# Side-chain substitutions at the interface of a minibinder and RimI

## The starting interface

The starting design is a helical minibinder of 68 residues, modelled with its first and third helices and a loop lying against ribosomal protein S18 acetylase RimI from Hyphomicrobiales. All structures and outcomes described here are computed predictions, plausible but untested by experiment.

Target sequence: MSSLDIREARAEDLEAIIRLHEEDELGSHGDTWTPETKPAYEAAFAAIARSPENVLFVAVDGGEVIGTFQLTFIPNLTGRGALRVKVESVKVKAARRSGGIGAKMMAFAEDYARTRGAAMLELTSNKTRKAAHRFYERLGFSQSHEGFKKKF

Starting binder: SVQEIIRRGLDYLDFLDKLSREEREERLEAFYRYFLDNGVSEDEARAIAKDAAEFFGYEEEFREAMAR

On binder helix 1, Arg7 pairs with target Glu110 and Asp111. The following loop, carrying binder Asp14, Phe15, Asp17 and Lys18, meets target Asp61, Lys104 and the loop around Gly99. Binder helix 3 presents acidic groups to target Arg134 and Arg138, and nonpolar groups to target Phe135. Each round makes substitutions in the running best, initially this design.

## The binder loop and the contact with target Arg134

In round 1, scoring F15T suggests essentially unchanged binding, and the starting design is kept. Threonine gives up the ring's packing against target Ser2, Ser3, Asp61, Arg96 and Ile101 but retains the backbone hydrogen bond to target Gly99. The ring may therefore contribute less than its reach implies.

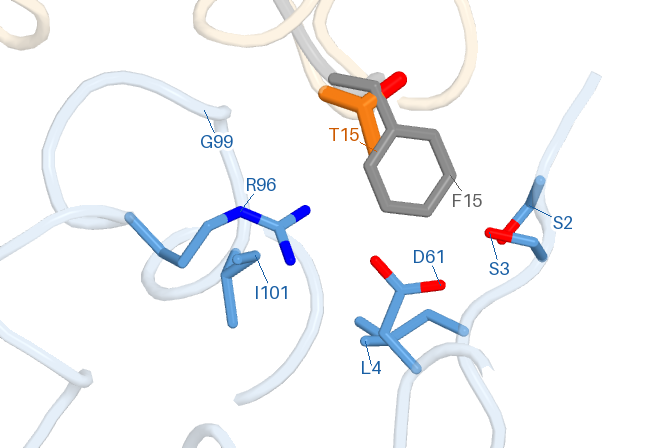
F15T near target Ser3, Asp61, Gly99 and Ile101, with the old side chain gray, the new one orange and target residues blue. Dashes in these pictures mark polar contacts in a single prediction; the text follows the consensus of the predictions, so the two can differ.

With D14V in place in round 2, the binder is predicted to outbind the running best, and valine is carried forward. A salt bridge to target Lys104 becomes a packing contact, while binder Phe55 gains a backbone hydrogen bond to target Arg129. Lysine has a long hydrocarbon stem, and covering it may be worth more than pairing with its charge.

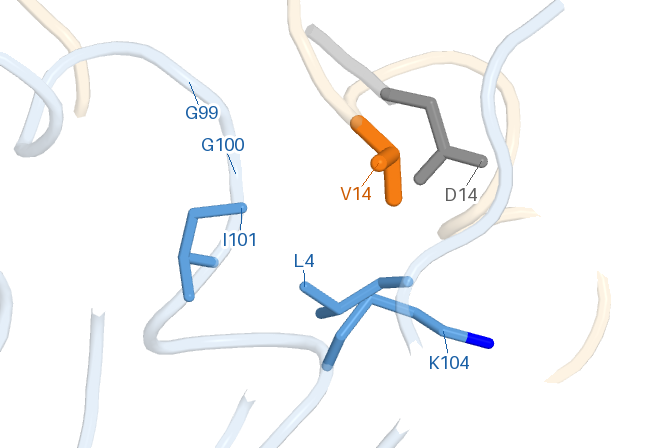
D14V beside target Gly100, Ile101 and Lys104.

Modelling places D17E/E54P, in round 3, far below the running best. No reliable binding arrangement emerges. Previously, binder Asp17 and Glu54 formed salt bridges with target Arg96 and Arg134, respectively. Glutamate may be too long for the first site, and proline removes a charge and may distort helix 3, but their effects cannot be separated.

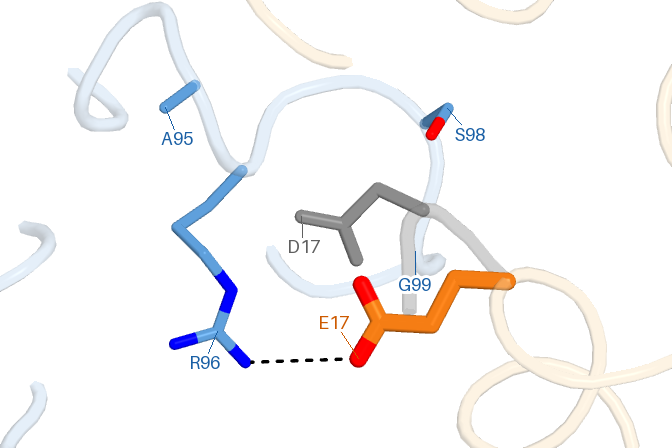
D17E beside target Arg96, Ser98 and Gly99.

Round 4 concerns S20D. It is expected to leave binding about the same and is not kept. Neither side chain at this loop position makes lasting contact with the target, so the added charge presumably has no partner.

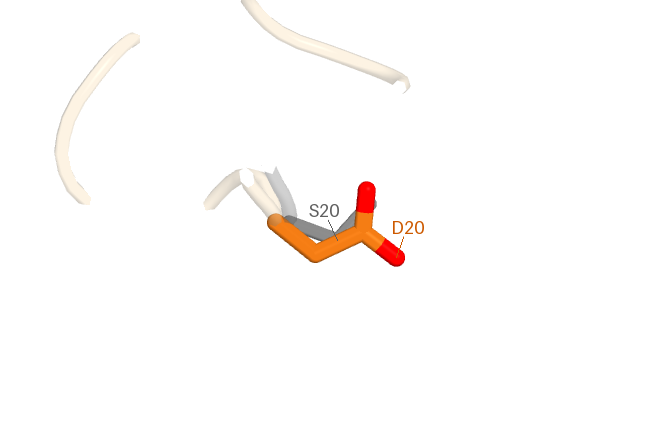
S20D, with no target residue near enough to draw.

## Helix 2 and the end of helix 3

Relative to the running best, F35L/F56I/E59P in round 5 gives a better predicted binder, and all three are retained. Binder Ile56 preserves the phenylalanine's packing on target Ser98 and Gly100 and its backbone hydrogen bond to Ser98. Binder positions 35 and 59, in helices 2 and 4, make no consistent target contact before or after.

Elsewhere, binder Ile6 reaches target Phe135, binder Asp17 gains a backbone hydrogen bond with target Ser98, and binder Phe55 trades its bond to target Arg129 for packing on target Ala103. A subtle reseating is plausible, though no single substitution can be credited.

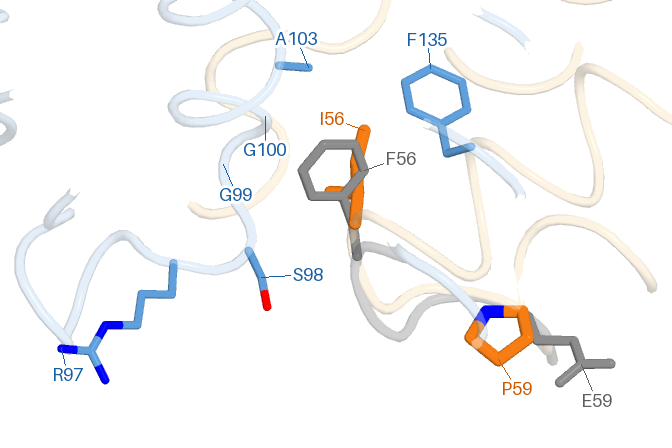
F56I and E59P, shown with target Ser98, Gly100, Ala103 and Phe135.

Evaluating L28I in round 6 suggests no real change in binding, so leucine stays. Neither isomer at this helix 2 position engages the target steadily. Binder Lys50 comes near the like-charged target Arg134, without evident cost.

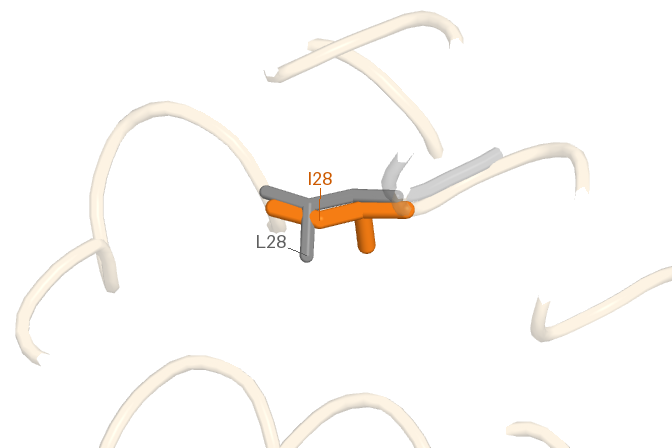
L28I, with no target residue within drawing range.

## Helix 1 and the charged contacts

With Q3W/D11Q in round 7, the binder is predicted to underperform the running best. Tryptophan rests on target Leu139 and Gly140 as glutamine did, finding no new partner, while binder position 11 loses its salt bridge to target Lys104. That loss is the more visible explanation, although it is not tested alone.

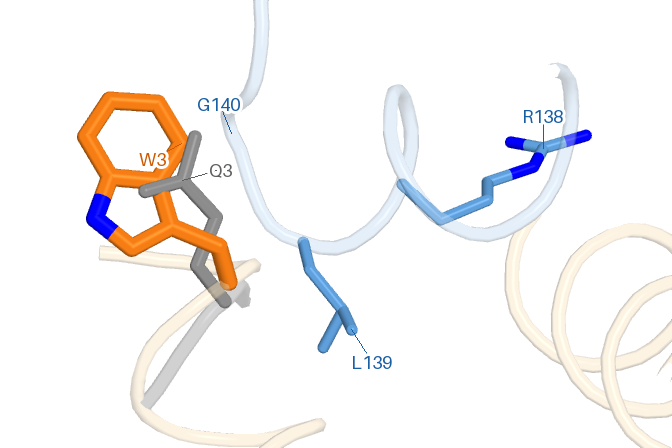
Q3W beside target Arg138, Leu139 and Gly140.

The prediction for R7N/D17Y/E54Y, in round 8, falls far below the running best. The variant cannot be placed on the target with confidence. It removes the binder charges that paired with target Glu110, Asp111, Arg96 and Arg134, which probably weakens several parts of the interface at once.

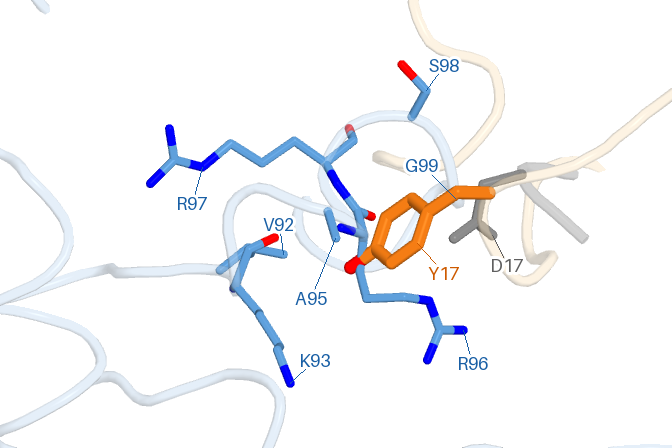
D17Y, with the variant laid onto the earlier design's pose, near target Ala95, Arg96 and Ser98.

Round 9 turns to K18E. It greatly harms predicted binding. Binder Lys18 paired with target Asp61 while lying near target Arg96; glutamate instead pairs with that arginine, hydrogen bonds to target Ser2 and brings a like charge to the aspartate. The binder loop also loses its backbone bonds to target Ser98 and Gly99, and binder Glu4 loses a salt bridge to target Arg114. The reversal seems to unsettle the loop by more than the new contacts repay.

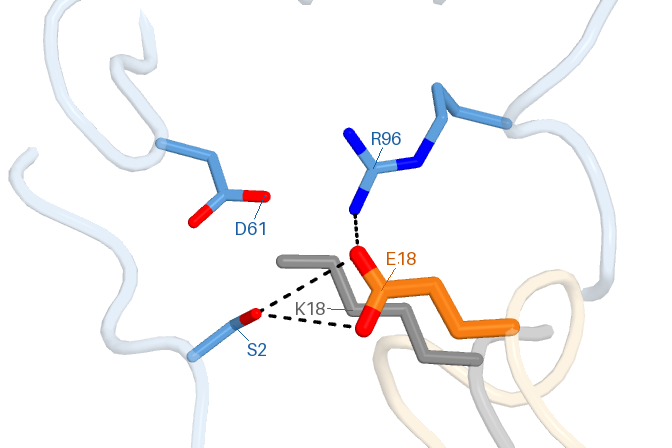
K18E among target Ser2, Asp61 and Arg96.

## The surface around target Phe135

Compared with the running best, A47Y/F55I in round 10 makes a far poorer binder in the model. Its position on the target is uncertain. On binder helix 3, Ala47 only grazed target Arg138, whereas Phe55 lay against target Ala103, Ala132 and Phe135. Isoleucine may fill that nonpolar patch badly, though the bulky tyrosine could also interfere.

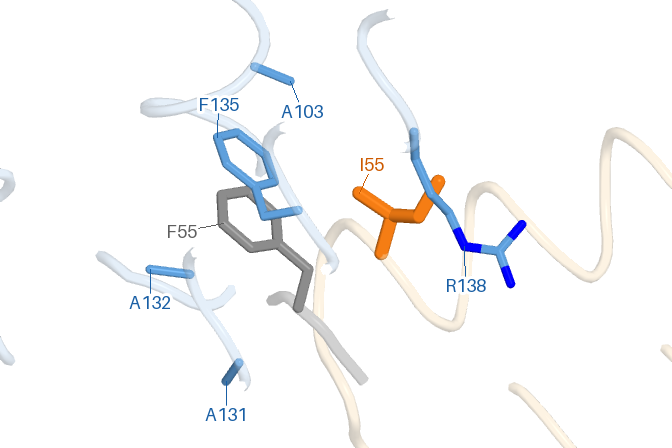
F55I facing target Ala103, Ala132 and Phe135.

Scoring D11M/F55I/Y58F in round 11 suggests much poorer binding. Again no dependable complex is predicted. Besides the Phe55 ring, the binder gives up the charge that paired with target Lys104 and the Tyr58 hydroxyl that bonded to the backbone of target Ser98. The recurrence of F55I casts suspicion on it without isolating it.

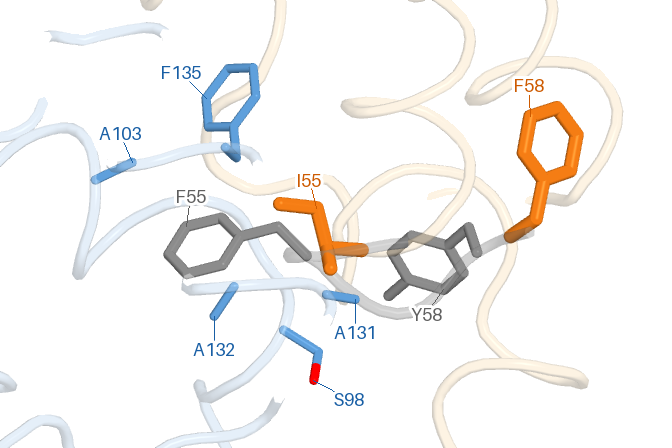
F55I and Y58F with target Ser98, Ala132 and Phe135.

Carrying L16V/D17S/F55M, the round 12 binder is expected to fall far short of the running best. Binder Met55 keeps the ring's packing partners, and Val16 remains as peripheral as leucine. Binder Ser17 still touches target Arg96 but loses the salt bridge, along with its contacts to target Ser98 and Gly99. Binder Phe15 also loses its backbone bond, so the loop is the likelier source of the decline.

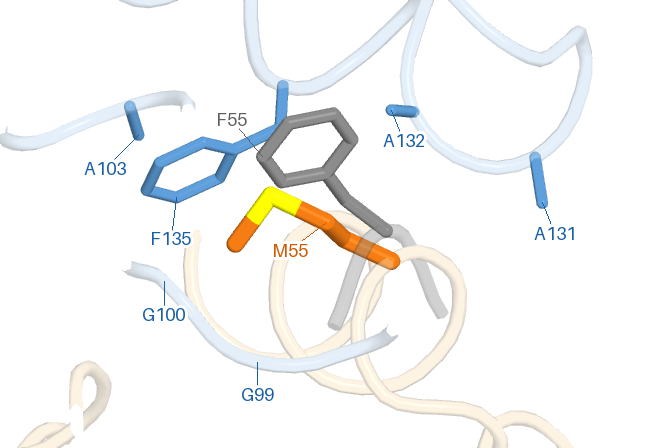
F55M near target Ala103, Ala132 and Phe135.

## Around target Asp61 and Arg96

In round 13, modelling puts R7H/F15Y/D17P far below the running best. Binder His7 touches target Ala107 but lacks arginine's salt bridges, and binder Tyr15 loses the backbone bond to target Gly99. Binder Pro17, having neither a charge nor an amide hydrogen, retains only packing on target Ser98. Any of these losses could contribute.

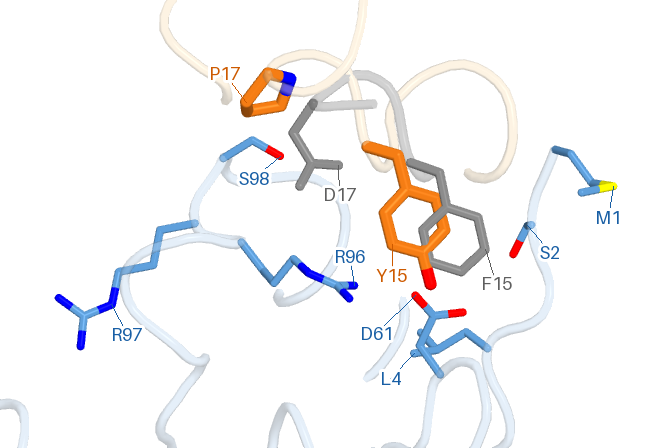
F15Y and D17P near target Ser2, Asp61, Arg96 and Ser98.

Round 14 examines K18G/E54Q. It sharply reduces predicted binding. Neither replacement can form the former salt bridges, to target Asp61 and Arg134 respectively, and glycine may also loosen the binder loop. Without a trustworthy bound structure, these explanations remain tentative.

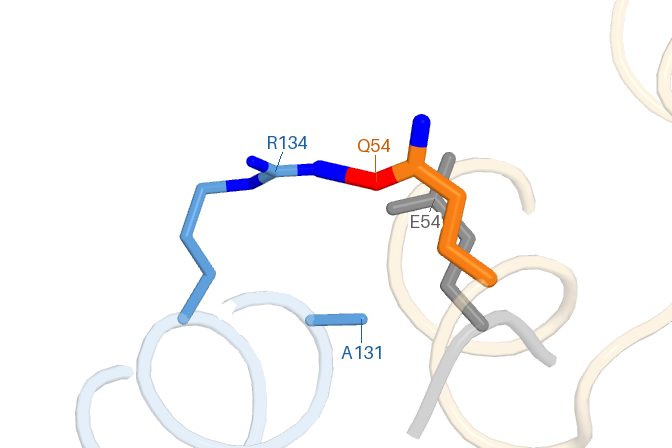
E54Q beside target Ala131 and Arg134.

## The binding face of helix 3

Relative to the running best, A47S/A52L in round 15 yields a better predicted binder, and both are carried forward. Binder Ser47 turns a glancing contact with target Arg138 into a hydrogen bond. Binder Leu52 keeps alanine's contact with target Phe135 and extends to the same arginine. Together, these gains appear to outweigh the packing that binder Ile6 loses on target Phe135 and Leu139.

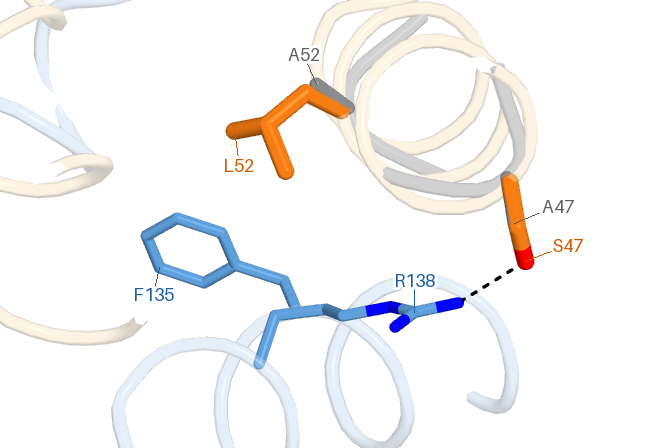
A47S and A52L beside target Phe135 and Arg138.

Scoring I56S in round 16 suggests far poorer binding, and isoleucine stays. Serine only brushes target Arg97 and Ser98, where isoleucine packed against target Ser98 and Gly100. The salt bridge from binder Glu4 to target Arg114 also disappears. Since phenylalanine made the same packing contacts as isoleucine, this position probably needs nonpolar bulk to cover the glycine-rich target loop.

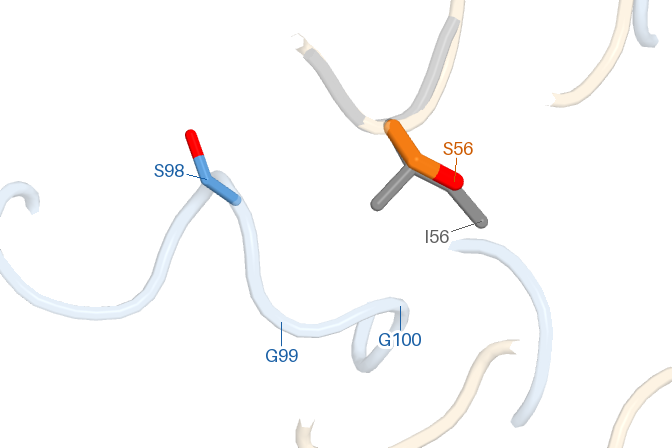
I56S beside target Ser98, Gly99 and Gly100.

## What the RimI surface favors

The best design is that of round 15, which combines D14V/F35L/A47S/A52L/F56I/E59P. It is predicted to bind far better than the start, with a confidently modelled interface.

Final binder: SVQEIIRRGLDYLVFLDKLSREEREERLEAFYRYLLDNGVSEDEARSIAKDLAEFIGYPEEFREAMAR

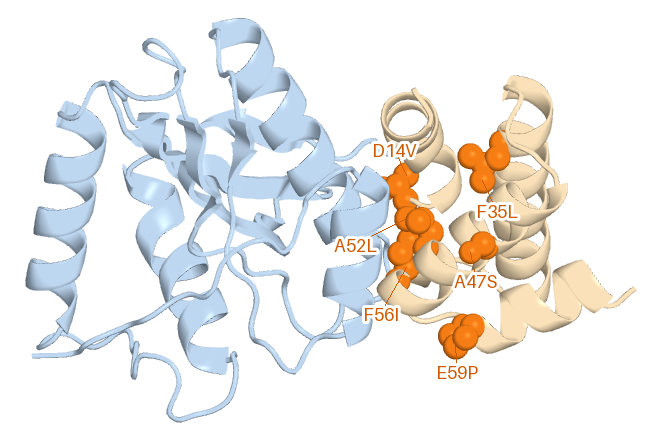
The final complex, with the target pale blue, the binder pale orange and side chains that differ from the start as orange spheres.

The predictions favor nonpolar packing supported by complementary charges. Single substitutions give the clearest guidance: valine over aspartate at binder position 14, against target Lys104; lysine over glutamate at binder position 18, beside target Asp61; and a bulky hydrophobic residue over serine at binder position 56, on the target loop.

Combined substitutions support, less directly, binder Ser47 with Leu52 around target Arg138, and binder Phe55 against target Phe135. They also favor keeping binder Arg7 for target Glu110 and Asp111, and binder Asp11, Asp17 and Glu54 for target Lys104, Arg96 and Arg134, respectively. By contrast, F15T, S20D and L28I make little predicted difference. The changes to avoid are those that strip these remaining charge pairs, put a small polar side chain at binder position 56, or disturb the binder loop's backbone bond to target Gly99.